Mutating a minibinder against a bacterial DUF5069 domain-containing protein

A phenylalanine in a target loop is the landmark of this site, offering a binder both a ring to lean on and a backbone to pair with. It belongs to a bacterial DUF5069 domain-containing protein, and the nearby helices are rich in charged side chains. The structures and binding effects described here were all computed, so experiments might show something different.

Target sequence: MPNVPGLRSPYEAVRGFVYLPRMLDKLRLHARGALHPDFVNNLGKAFDDRCCQYLGIKYDELRIWVLGNPAVTDEEVMVWAEARGRKLSTNDIEIWNGFMTKRGWRDEANEVLLRRLKENALGPEAGVDTMFDYIEVDEGRPARRQAL

Starting minibinder, 93 residues: GNRFEGLSRREKMEDLLEFAAQPRENRRAVADALHEFIKEMVKEGRIPALEDKDDMSVAELLQYLDDNGLIDEFADFFDDFMDNPSKYGYDFR

Every mutation was made in the binder, on the best design so far, which I call the template.

Round 1 was Asp91Gln, in the binder's tail. The aspartate paired backbones with target Phe47 and formed salt bridges with target Arg50 and Arg103. For this variant, the predicted strength of binding persisted, and the template stayed. Glutamine lost those bonds but rested against target Phe47 and Arg103, suggesting that the charge was dispensable.

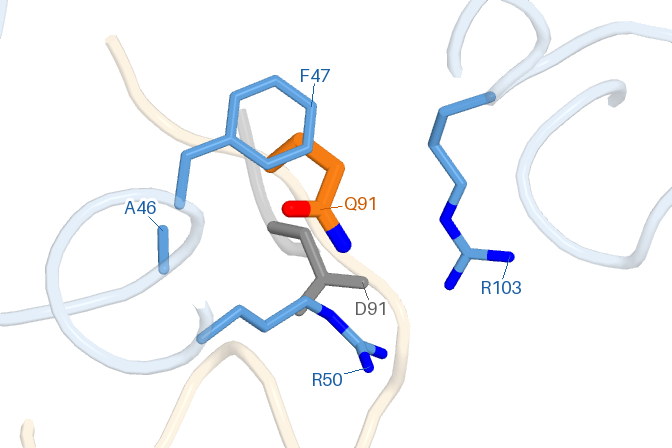
Asp91Gln, with the old side chain gray, the new one orange, and target residues including Phe47, Arg50 and Arg103 blue. These views use one predicted model apiece and draw its polar contacts as dashes; only those that persist from model to model count as bonds in the text.

Round 2 tried Arg28Tyr in the binder's second helix. The arginine formed a salt bridge with target Glu119 and hydrogen bonds with target Asn120 and Tyr134, but lay against target Arg116. The binder bearing Arg28Tyr was predicted to engage the target more tightly than the template did, and replaced it. Tyrosine kept the packing against Arg116 and Glu119 and the bond to Asn120, probably benefiting from the removal of repulsion between two arginines.

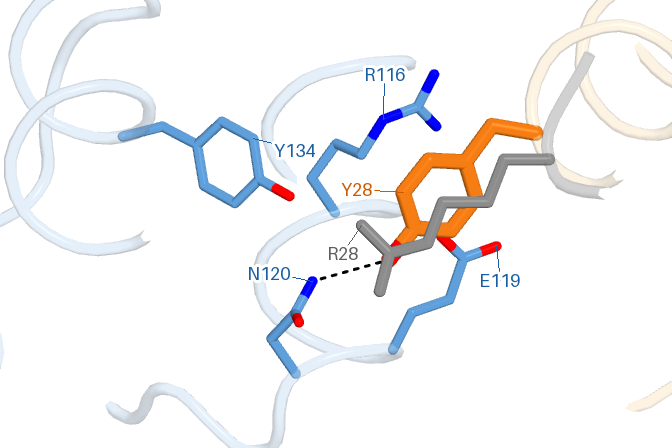
Arg28Tyr beside target Arg116, Glu119, Asn120 and Tyr134.

Round 3, Phe92Gly, removed a tail ring that touched target Val112 and Met131. Afterward, the modelled binder held on more tightly than the template, and the mutation was kept. Glycine only grazed target Asn42, Ala46, Phe47 and Ile135. The contacts don't readily explain the gain, though a more flexible tail may have settled more comfortably.

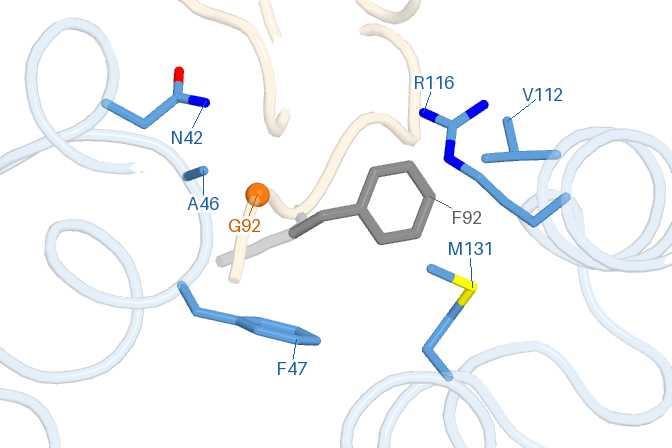
Phe92Gly near target Phe47, Val112 and Met131.

Round 4 made Arg93Trp at the binder's last residue. The arginine lay against target Met1, Phe39 and Ile135 and paired with target Asp138 and Glu139. Once tryptophan was in the sequence, predicted affinity was lower, so it was dropped. The ring reached target Arg116, Met131 and Tyr134, while the salt bridges and binder Asp91's backbone bond to target Phe47 disappeared. Its bulk may have displaced the tail.

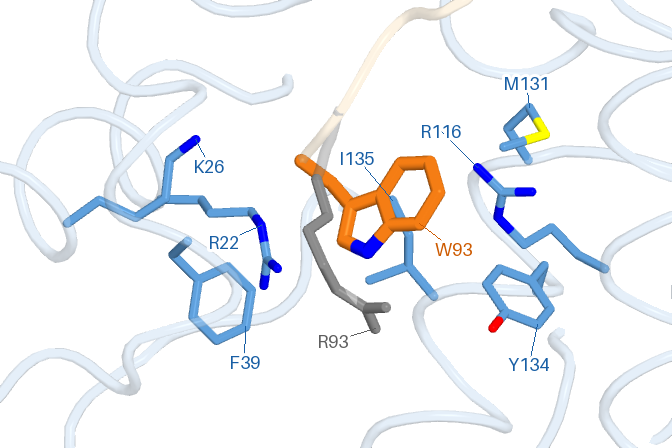
Arg93Trp among target Phe39, Arg116, Met131, Tyr134 and Ile135.

Round 5 replaced the same salt-bridging arginine through Arg93Tyr. My read of the prediction was a probable loss in affinity, and arginine stayed. Tyrosine sat against target Phe39, Tyr134 and Ile135, where a ring again seemed a poor trade.

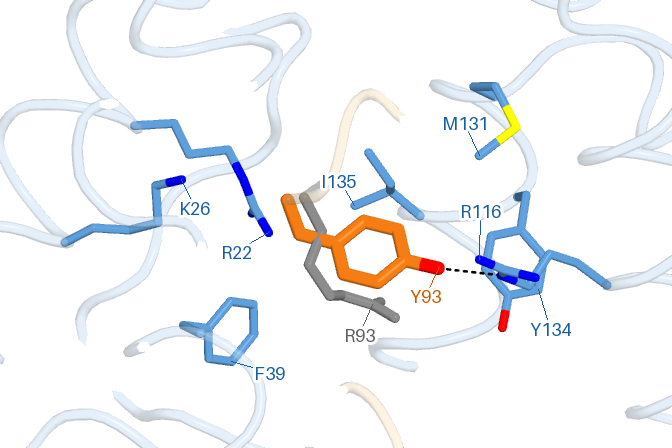
Arg93Tyr with target Lys26, Phe39, Tyr134 and Ile135.

Round 6 combined two loop mutations, Pro23Tyr and Ser86Asn. The proline touched target Pro37 and Asp38, while the serine bonded to the backbone of target Ala46 and contacted target Arg50. The pair left the computed hold tighter, and both entered the template. Tyrosine rested on Pro37, and asparagine kept the Ala46 bond, adding packing there and a side-chain hydrogen bond to Arg50. Either mutation could have supplied the gain.

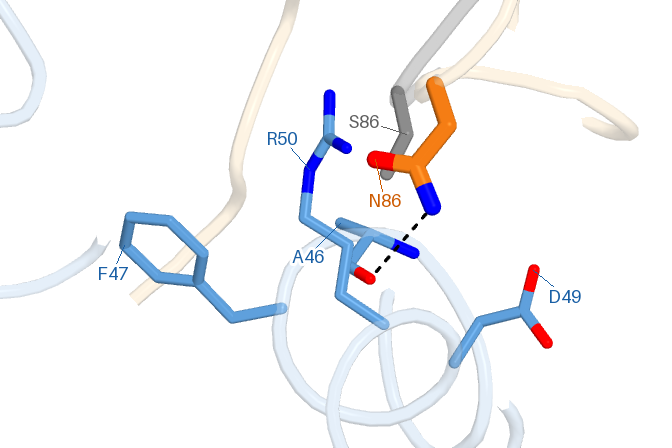
Ser86Asn beside target Ala46, Phe47, Asp49 and Arg50.

Round 7 was Tyr90Met, at a tail position leaning on target Val112. The variant's predicted binding strength held roughly steady, and tyrosine stayed. Methionine touched the same valine, so a nonpolar contact apparently sufficed.

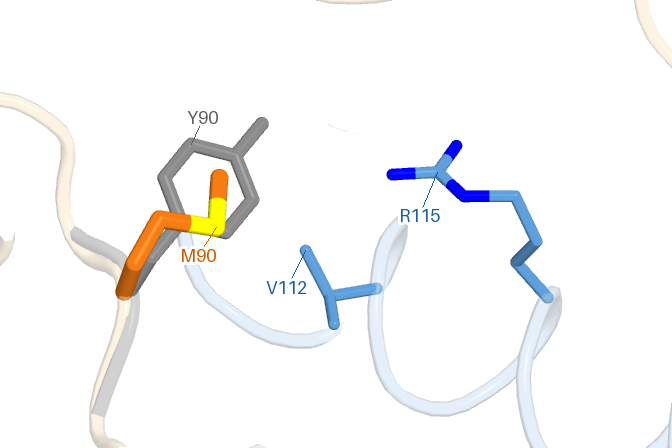
Tyr90Met near target Val112 and Arg115.

Round 8 tried Asp91Gly, where the aspartate still paired with target Phe47 and Arg103. The binder bearing glycine was expected to engage about as tightly as the template, which was retained. Only the backbone bond to Phe47 remained at this position, another sign that the side chain contributed little.

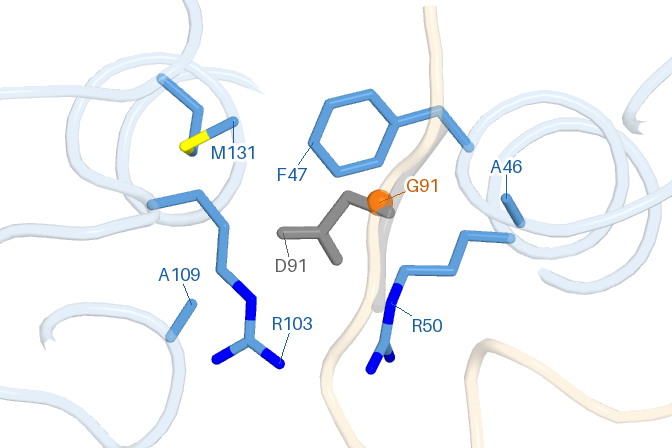
Asp91Gly with target Phe47, Arg50 and Arg103.

Round 9, Arg93Pro, replaced the terminal partner of target Asp138 and Glu139. The modelled binder then held on about as tightly as the template, so nothing was carried forward. Proline kept a backbone bond to target Lys26 and contact with target Phe39. Since it also lacked the salt bridges, the earlier aromatics probably suffered from their size or shape more than from the missing charge.

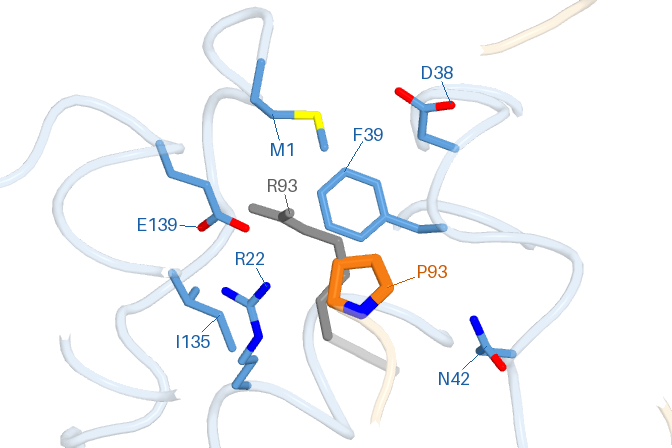
Arg93Pro near target Met1, Phe39, Ile135 and Glu139.

Round 10 made Arg24Gln in the second helix. The arginine touched target Met1, hydrogen-bonded to target Asn120 and formed a salt bridge with target Asp138. With glutamine in place, computed affinity was lower, and the mutation was discarded. Only its backbone bond to target Asp38 survived, suggesting that arginine's reach and charge mattered here.

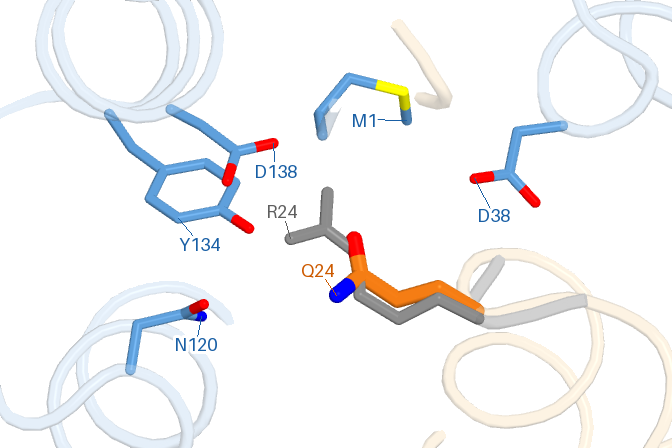
Arg24Gln among target Met1, Asp38, Asn120 and Asp138.

Round 11 was Glu25Asn, next along that helix. The glutamate lay against target Asp38, bonded to it through the backbone, and sat near the like charge of target Asp138. I read this prediction as a likely loss in affinity, and glutamate stayed. Asparagine removed the apparent repulsion and added a hydrogen bond to the Asp38 backbone, so the contacts don't explain the result.

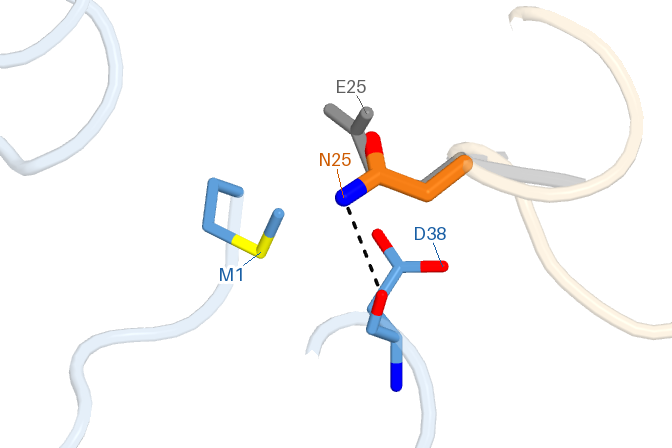
Glu25Asn beside target Met1 and Asp38.

Round 12 paired Glu25Tyr with Asp91Phe, replacing one acid beside target Asp38 and another beside target Phe47 and Arg103. This left the predicted hold looser than the template's, and neither was kept. Tyrosine bonded to target Tyr134 and Asp138, while phenylalanine met target Phe47, Val112 and Met131 but lost the backbone pairing. The cost couldn't be assigned to either alone.

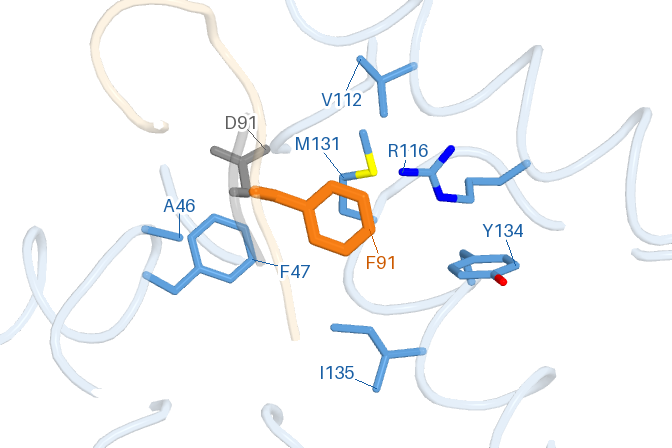
Asp91Phe among target Phe47, Val112 and Met131.

Round 13 tried Tyr23Gln, at the loop residue resting on target Pro37. For this variant, computed binding strength was about the same, and the template stood. Glutamine touched Pro37 too and bonded to its backbone, so a ring seemed unnecessary.

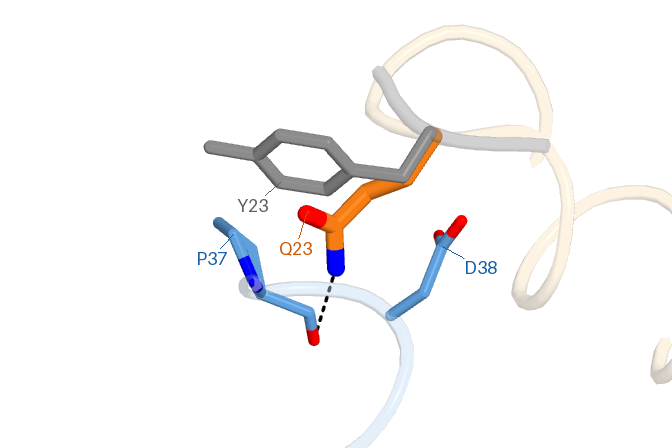
Tyr23Gln beside target Pro37 and Asp38.

Round 14 combined Glu25Met and Arg93Pro, changing the neighbor of target Asp38 and the partner of target Asp138 and Glu139. The binder bearing both was predicted to engage less tightly than the template and was set aside. Methionine kept the Asp38 contacts, and proline again met target Lys26 and Phe39. Because proline alone had been neutral, suspicion fell on Glu25Met.

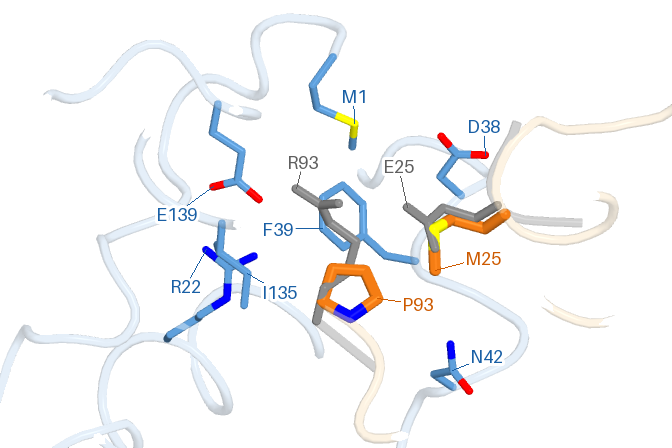
Arg93Pro and Glu25Met with target Met1, Asp38, Phe39 and Glu139.

Round 15 joined Pro85Asp to Asp91Gly. The loop proline nestled against target Lys45 and Ala46, and the original aspartate engaged target Phe47 and Arg103. After both changes, the modelled binder held on far more loosely, so the template stayed. The new aspartate still touched Lys45, but binder Asn86 lost its bonds to target Ala46 and Arg50, and glycine merely brushed Ala46 and Phe47. Asp91Gly alone had been tolerated, so the proline may have braced this loop, particularly when the tail was more flexible.

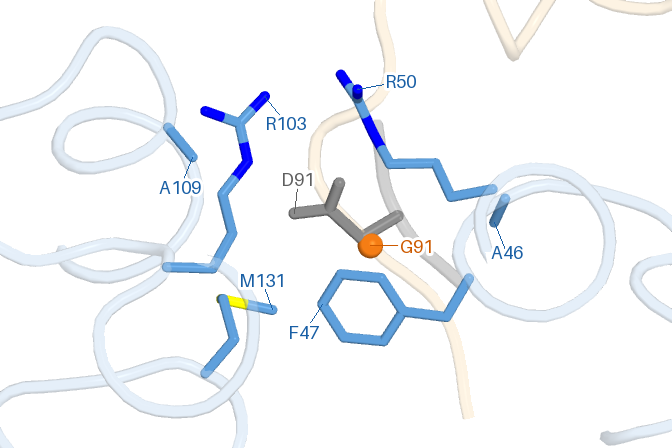
Asp91Gly near target Ala46, Phe47, Arg50 and Arg103.

Round 16 made Asp55Trp and Arg93Phe. The loop aspartate had a salt bridge to target Lys118, and the arginine had its bridges to target Asp138 and Glu139. Once both were in, predicted affinity was far lower, and they were dropped. Tryptophan lay on Lys118, and phenylalanine on target Phe39, Tyr134 and Ile135. Trading charge pairs for bulky rings was plausibly costly, though the two effects weren't separated.

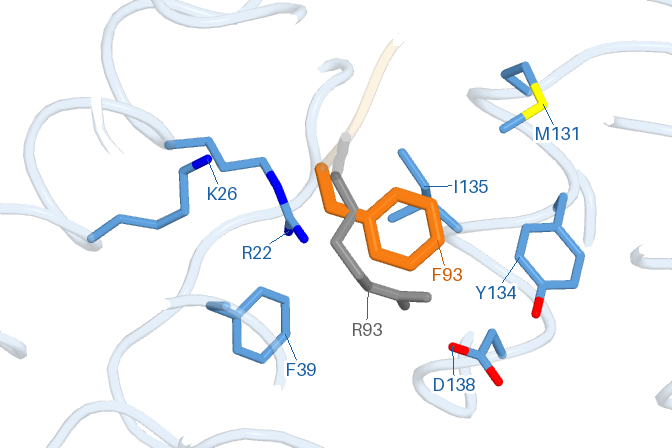
Arg93Phe among target Phe39, Tyr134, Ile135 and Asp138.

Round 17 tried Glu25Ser with Arg93Tyr, again replacing the glutamate beside target Asp38 and the salt-bridging terminal arginine. My read of the computed result was a probable loss, and the template remained. Serine added hydrogen bonds to Asp38, while tyrosine touched target Phe39 and made backbone bonds to target Tyr19 and Lys26. Tyrosine had hurt on an earlier template, so serine's share was unclear.

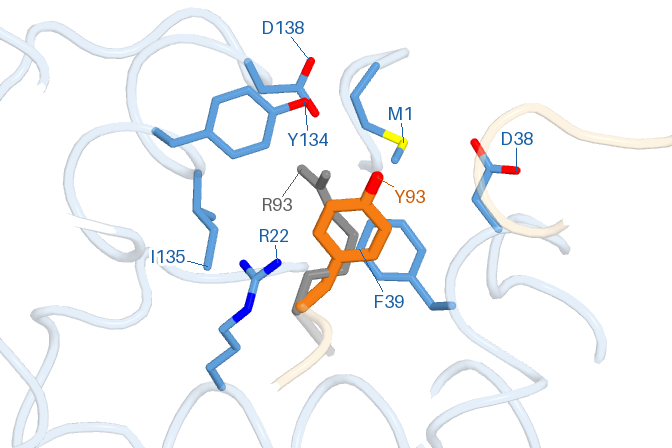
Arg93Tyr near target Asp38, Phe39, Tyr134 and Asp138.

The best design was the round 6 template, carrying Pro23Tyr, Arg28Tyr, Ser86Asn and Phe92Gly. It was predicted to bind far better than the start, with a confidently modelled interface.

Final sequence: GNRFEGLSRREKMEDLLEFAAQYRENRYAVADALHEFIKEMVKEGRIPALEDKDDMSVAELLQYLDDNGLIDEFADFFDDFMDNPNKYGYDGR

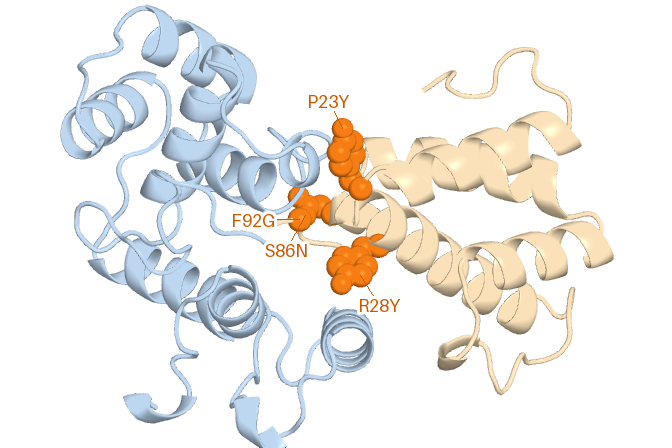
The whole final complex, with the target pale blue, the binder pale orange and the side chains that differ from the start as orange spheres.

On the binder's second helix, the predictions favored arginine at 24 to reach target Asp138 and Asn120, glutamate at 25 for reasons the contacts left open, and tyrosine over arginine at 28, beside target Arg116. Binder Asp32, Lys39 and Asp55 supplied complementary charges, though none was tested alone. In the binder's last loop, the predictions favored proline at 85 against target Lys45 and Ala46, and glycine over phenylalanine at 92. Asparagine at 86 was favored together with tyrosine at 23, while positions 23, 90 and 91 each tolerated substitution. Position 93 accepted arginine or proline against target Phe39. The things to avoid, by these predictions, were aromatics at 93, replacing binder Arg24 or Glu25, and giving up binder Pro85 while also loosening the tail.